Scientist: The target is a DUF1415 domain-containing protein from Gammaproteobacteria, possibly just one domain of it: MEKTCPINQTRQWLEEVVIGLNLCPFARKPFTAGQVRFAVSDSRNVETLLGDLHEELDHMDRVSAEEVDTTLLIITDQLDDFLDYNDVLDLADGLLEQQGWEGTYQIASFHPAYQFADTTADDPENYTNRAPYPILHILREASLDKGLASYPNPEQIPERNIATLNGLNEAQWQALFGGLPGAHR

The starting design is a 64-residue minibinder: MEYYYVEVTVRDEDGRAIALYLRPNVPADEAEETAEEIVDRLLEEYGSDVTVTYRIRRFYFGIV

How does it sit?

Colleague: Every structure and outcome here is a prediction, with no binding measurements behind it. The binder's second strand lays L20 and L22 against a hydrophobic target patch around F82. On its third strand, R55, R57 and R58 pair with the target's acidic D90, D93 and E141. The following loop brings Y60 and F61 up to target L148.

Scientist: The first design combines M1L, L20H and Y60F. M1 has no lasting contact, L20 lies against target F82, L83 and N86, and Y60 against L148.

Colleague: It is inferior to the start by the score, with no reliable placement on the target. Polar histidine may suit the greasy patch poorly, though the loss of tyrosine's hydroxyl could also matter.

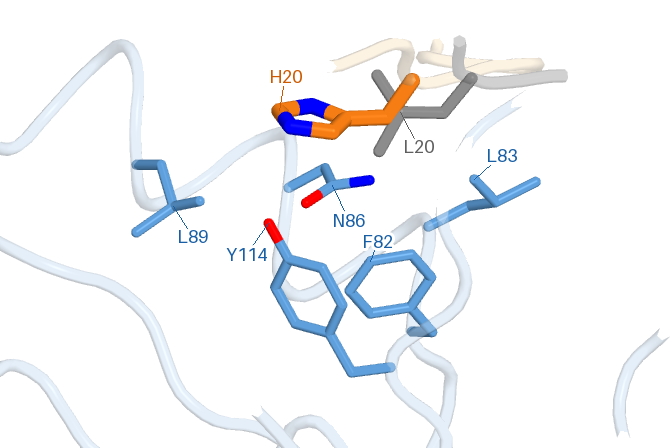
L20H near target F82, L83 and N86, with the old side chain gray, the new one orange and target residues blue. Throughout, dashed lines are the polar contacts of just the one model drawn; the text goes by what most predictions agree on, which may be fewer bonds.

Scientist: What about I18M, Y60H and F61N? I18 grazes target L83, Y60 meets L148, and F61 nestles among F26, L148, P154 and I157.

Colleague: That comes out behind in the prediction, and its docking is uncertain. Making both loop aromatics smaller and more polar probably weakens their hydrophobic contact.

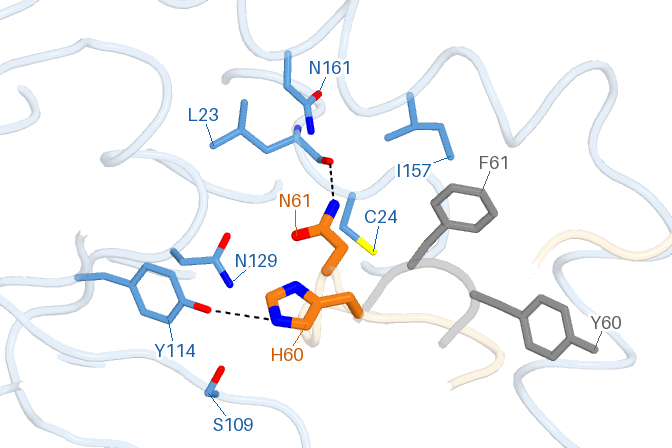
F61N and Y60H with target C24, Y114 and I157.

Scientist: Take L22E, F59A and F61M. L22 rests on target F82, Y114 and F116, F59 has no regular partner, and F61 occupies its nonpolar site.

Colleague: By the score it is inferior, and no dependable complex emerges. I suspect the glutamate, since burying a charge among aromatic rings is costly, but it isn't tested alone.

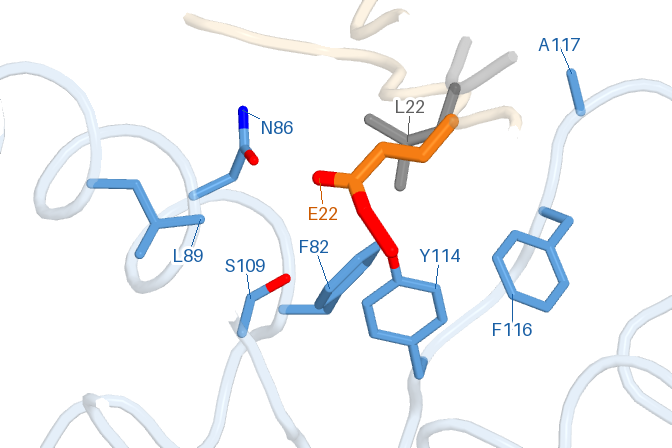
L22E beside target F82, Y114 and F116.

Scientist: And A19I, N25H and R41Q? A19 brushes target L83, N25 touches P158 and hydrogen-bonds to the E155 backbone, and helical R41 forms a salt bridge with D118.

Colleague: It comes out level, so the start remains the current lead. H25 keeps only the P158 contact, I19 and Q41 hold nothing consistently, and binder Y21 gains a hydrogen bond to target D118. The lost links seem dispensable, or that bond compensates.

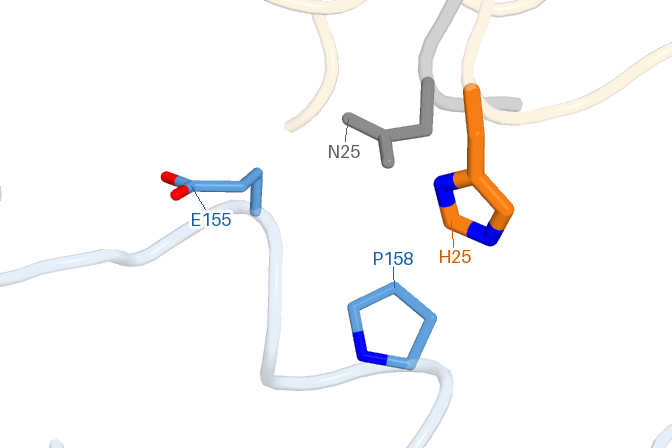
N25H with target E155 and P158.

Scientist: How do F59Y and I63T fare? Both are in the loop, where F59 is free and I63 skims target S109, F110 and N129.

Colleague: The score is essentially unchanged. Y59 grazes target P158, T63 grazes A108 and F110, and binder N25 loses its hydrogen bond. Such light contacts probably count for little either way.

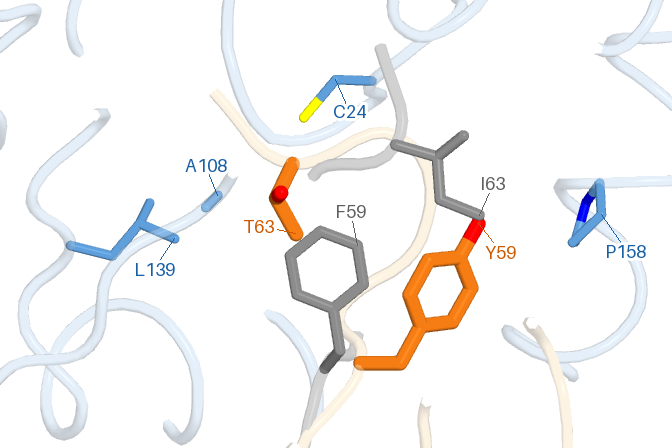
I63T and F59Y near target A108 and P158, with the old binder laid onto the new pose.

Scientist: Consider Y3R and L22M. Y3 leans on target E155, and L22 on the aromatic trio.

Colleague: They draw even with the start and aren't kept. R3 still meets target E155. M22 retains F82 and Y114, loses F116, and makes a backbone hydrogen bond with A117. Another hydrophobic side chain appears acceptable there.

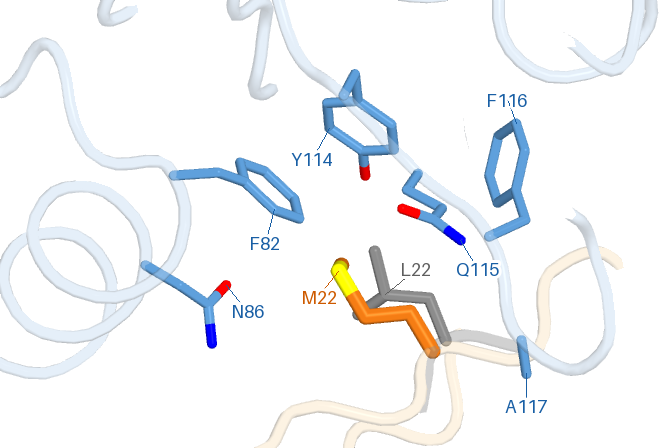
L22M with target F82, Y114, F116 and A117.

Scientist: What of R23Q, N25L and R57Q? R23 touches target A117, and N25 meets E155 and P158. R57 pairs with D93 and hydrogen-bonds to the I107 backbone.

Colleague: This design falls behind in the prediction, without a trustworthy binding arrangement. Neutral glutamine cannot form the salt bridge to target D93, which is one plausible cause.

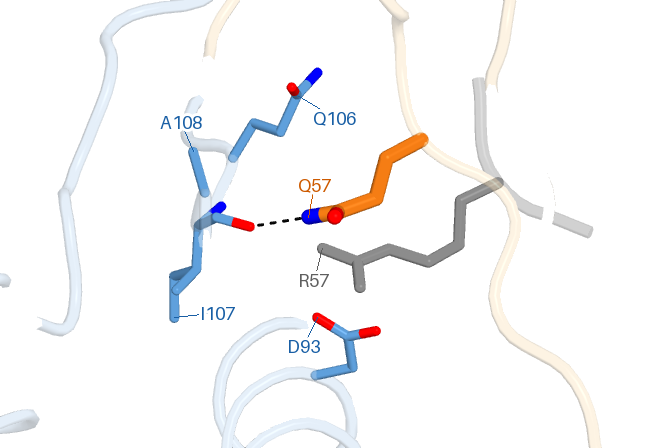
R57Q near target D93 and I107.

Scientist: Suppose we pair R57H with F61I, changing the partner of target D93 and the ring beside F26 and L148.

Colleague: The result is inferior by the score, and its position on the target is unresolved. Histidine is shorter than arginine and mostly neutral, while isoleucine reshapes the loop contact. Either could be responsible.

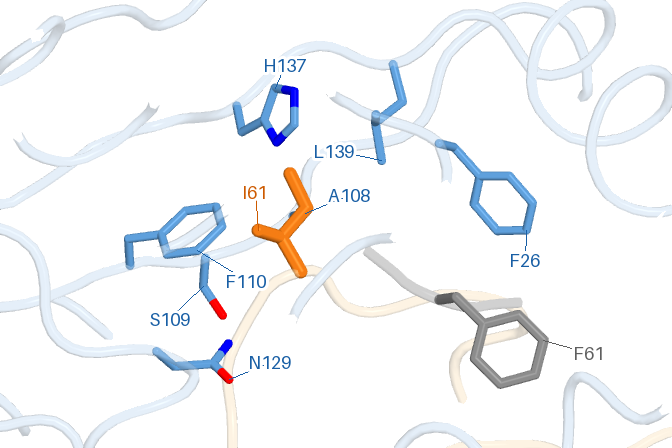
F61I with target F26, F110 and L139, the variant laid onto the earlier design's pose.

Scientist: Then there are R57E, R58L and G62A. The arginines pair with target D93 and E141, while G62 lightly touches F110 and L139.

Colleague: That comes out behind too, with no convincing fit. It removes the positive partners of both target acids and probably adds repulsion near D93.

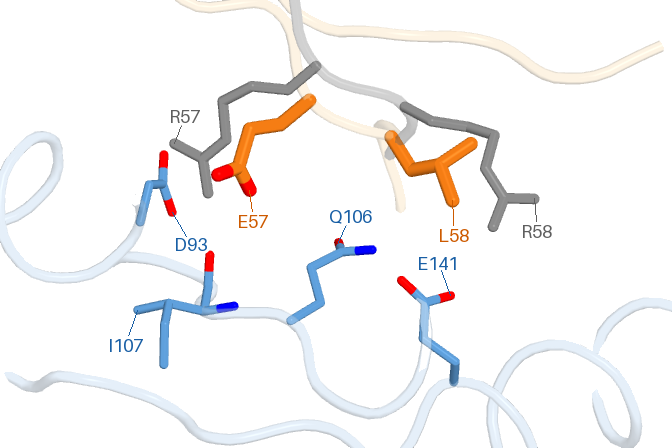
R57E and R58L beside target D93 and E141.

Scientist: What happens with F59S and F61P? F59 lacks a stable contact, whereas F61 reaches target F26, L148, P154 and I157.

Colleague: This design is superior by the score and becomes the current lead. S59 brushes target Q106, and P61 keeps only P154. However, binder Y60 gains a hydrogen bond to target D145, and V64 meets Y114 and bonds through its backbone to S109. Binder R11 loses its bridge to target D90, and N25 its bond to E155. Proline may shape the loop so that its neighbors engage, something asparagine, methionine and isoleucine wouldn't do, but the serine could share the credit.

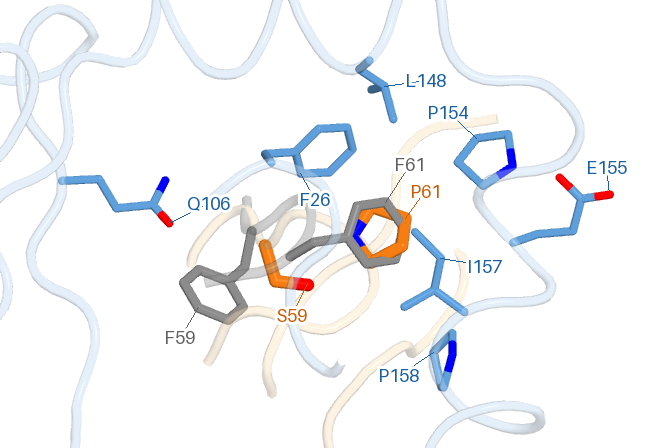
F61P and F59S with target Q106, L148 and P154.

Scientist: From that lead, try L22E and P61A. L22 now contacts target F82 and Y114, with a backbone bond to A117, and P61 rests on P154.

Colleague: It comes out far behind in the prediction, and the docking becomes unreliable. Charge in the aromatic patch is again suspect, and alanine may also loosen the loop.

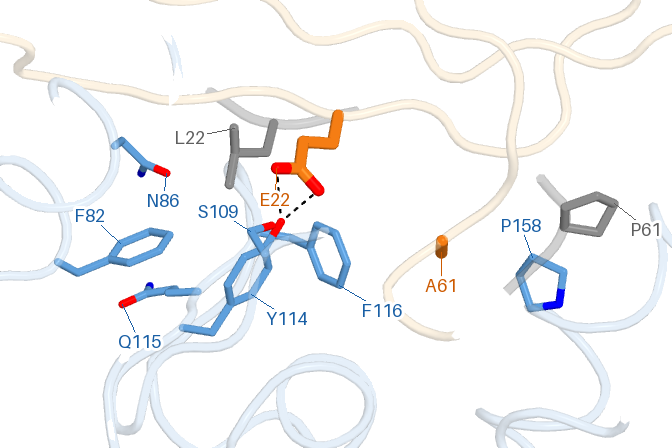
L22E and P61A with target F82, Y114 and P158.

Scientist: How about R57S and R58A? R57 pairs with target D93. R58 now bridges E141 and D145, and its backbone bonds to Q106.

Colleague: The design is greatly inferior by the score, with no clear way to sit. Only these arginines change, so at least one matters, probably for its charge and reach.

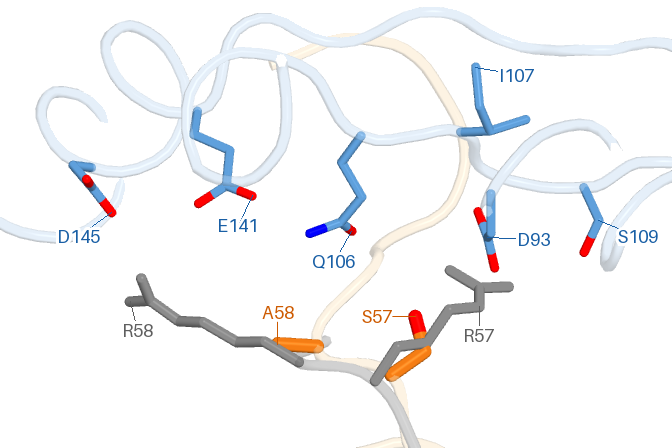
R58A and R57S near target D93, E141 and D145, the variant laid onto the earlier design's pose.

Scientist: Now Y3F, R23M and R57Y. Y3 just reaches target E155, R23 lies on A117, and R57 holds D93.

Colleague: This lands well behind in the prediction, again without a credible placement. Every replacement of R57 has accompanied a setback, suggesting that bulk cannot stand in for its charge, though none is made alone.

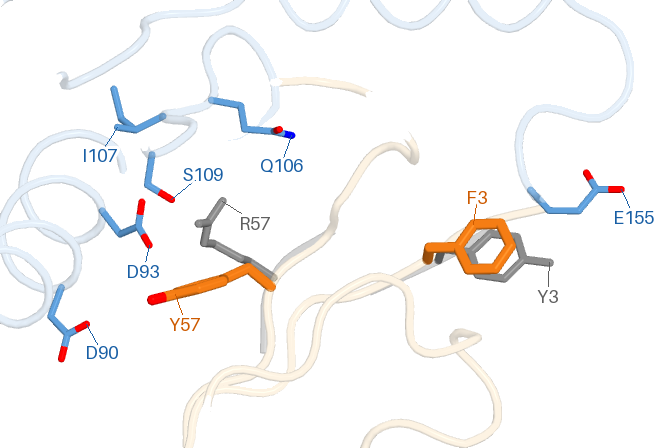
R57Y and Y3F with target D93, I107 and E155.

Scientist: What do E7A, R11N and L22I do? On the first strand, E7 hydrogen-bonds to target N86 but sits near the like-charged D90, and R11 pairs with D87. L22 contacts F82, Y114 and A117.

Colleague: They come out ahead in the prediction, and all three carry forward. A7 and N11 make no persistent contact. I22 keeps leucine's partners and adds target F116, while binder R55 gains a hydrogen bond to target N86. Less repulsion and a fuller aromatic contact may together outweigh the lost polar links.

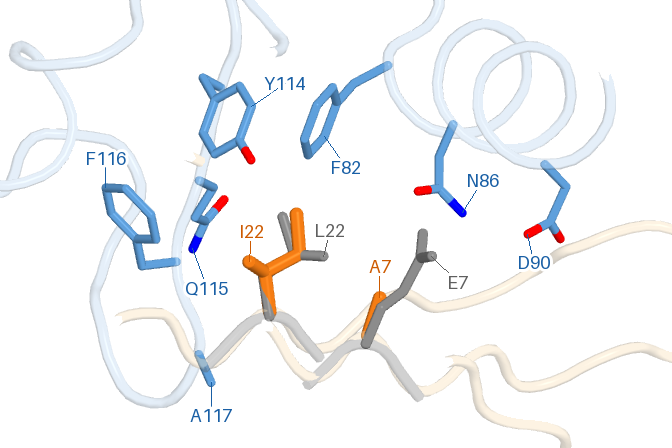
L22I and E7A with target F82, D90, Y114 and F116.

Scientist: Take Y60N and I63Y. Y60 now lies along target Q106, L144, D145 and L148, hydrogen-bonding to E141 and D145. I63 touches L144.

Colleague: It is inferior to the current lead by the score. N60 bonds to target Q106 and keeps L148, but loses both acids. Y63 spreads over target C24, F26, L139 and L144, and P61 trades L148 for P158. Backbone bonds from binder R58 and V64 also disappear. The added hydrophobic contact apparently cannot repay these losses.

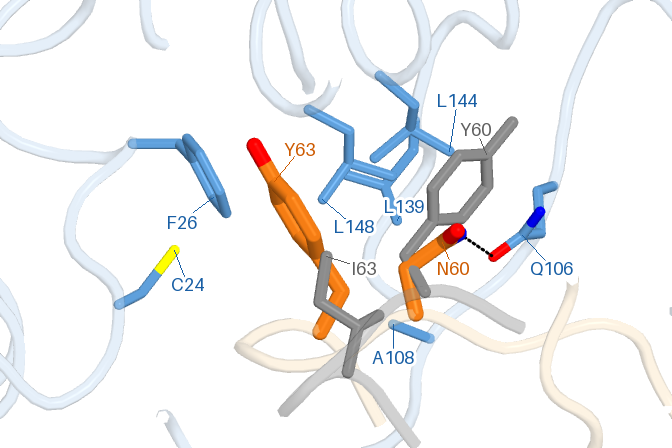
Y60N and I63Y with target F26, Q106, L139 and L148.

Scientist: And Y5N, Y60N and V64G? Y5 skims target N86, L89 and Y114, and Y60 holds E141 and D145. V64 bonds through its backbone to S109 and lies against Y114, F116 and N129.

Colleague: That comes out behind in the prediction. N5 grazes target Y114, G64 only grazes N129, and N60 again misses the acids. Binder R55 and R58 lose hydrogen bonds, although I63 gains target L139 and P61 again swaps L148 for P158. Shrinking positions 60 and 64 probably weakens the tail's hold.

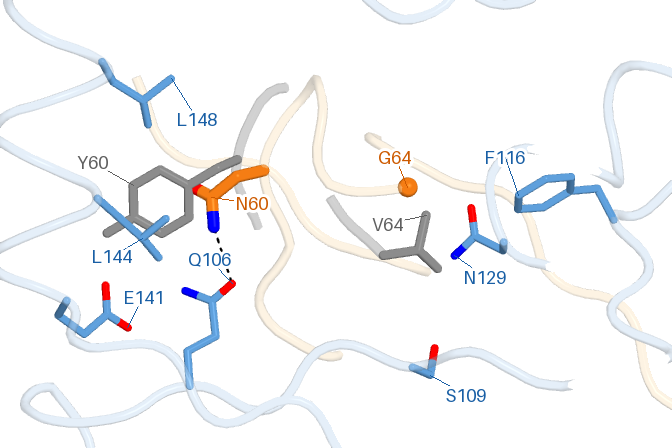
Y60N and V64G with target Q106, S109, N129 and E141.

Scientist: What about Y5N with L20V? Y5 has only those glancing contacts, and L20 sits on target F82, L83 and N86.

Colleague: It is far superior by the score and takes over as the current lead. V20 keeps the same partners, and N5 has no regular one. Binder R55 loses its bond to target N86, and I63 its contact with L144. These contacts don't explain the gain. Valine favors strands and might steady this one, but neither mutation is isolated.

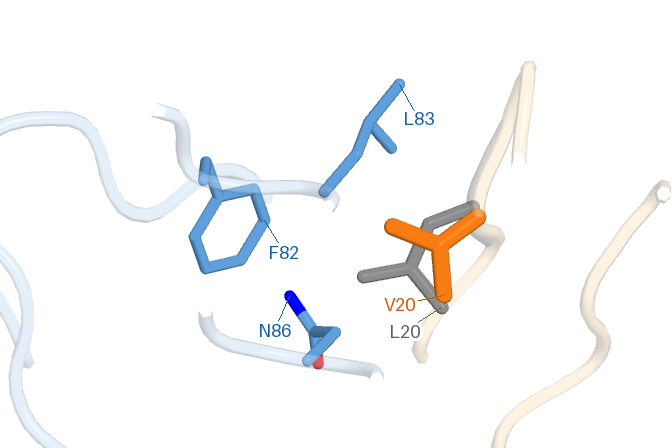
L20V against target F82, L83 and N86.

Scientist: Consider V20G, R58Y and Y60S. V20 covers the patch at target F82, R58 bridges E141 and D145, and Y60 bonds to both while lying along L144 and L148.

Colleague: That comes out a long way behind in the prediction. G20 only skims target F82, L83 and Q115, Y58 skims Q106 and E141, and S60 bonds to Q106 instead of the acids. Binder Y3 gains target E155, and Y21 gains Q115 and F116, but these seem poor compensation for three weakened anchors.

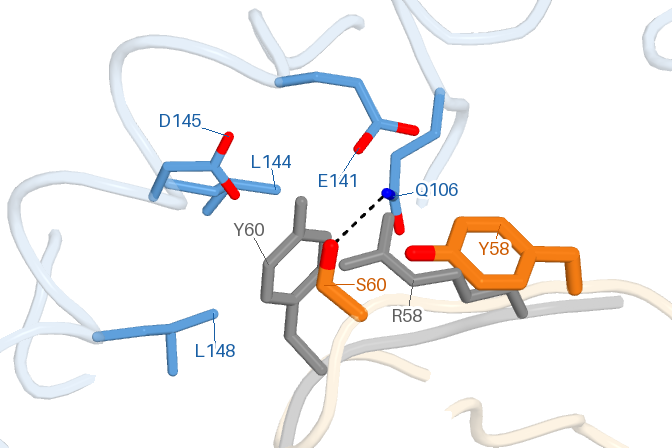
Y60S and R58Y with target Q106, E141, D145 and L148.

Scientist: Which design is best overall?

Colleague: The one carrying Y5N, E7A, R11N, L20V, L22I, F59S and F61P. It is far superior to the start by the score, and its interface is predicted with confidence: MEYYNVAVTVNDEDGRAIAVYIRPNVPADEAEETAEEIVDRLLEEYGSDVTVTYRIRRSYPGIV

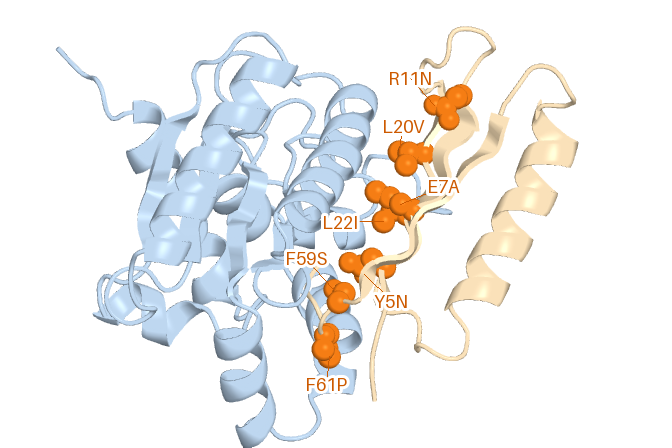
The final complex, with the target pale blue, the binder pale orange and side chains differing from the start as orange spheres.

Scientist: So what does this target want from a binder?

Colleague: The predictions favor hydrophobic strand residues at binder positions 20 and 22, with valine and isoleucine in the best design, covering target F82, L83, Y114 and F116. They favor arginines at 55, 57 and 58, facing target D90, D93, E141 and D145, although 55 is never varied. In the loop they favor tyrosine at 60, whose ring meets target L144 and L148 while it hydrogen-bonds to the acids, followed by proline at 61 and valine at 64.

They argue against charge at binder position 22, histidine or glycine at 20, replacing R57, R58 or Y60, and perhaps an acid facing target D90. Since the mutations always come in groups, each single-position preference remains an inference.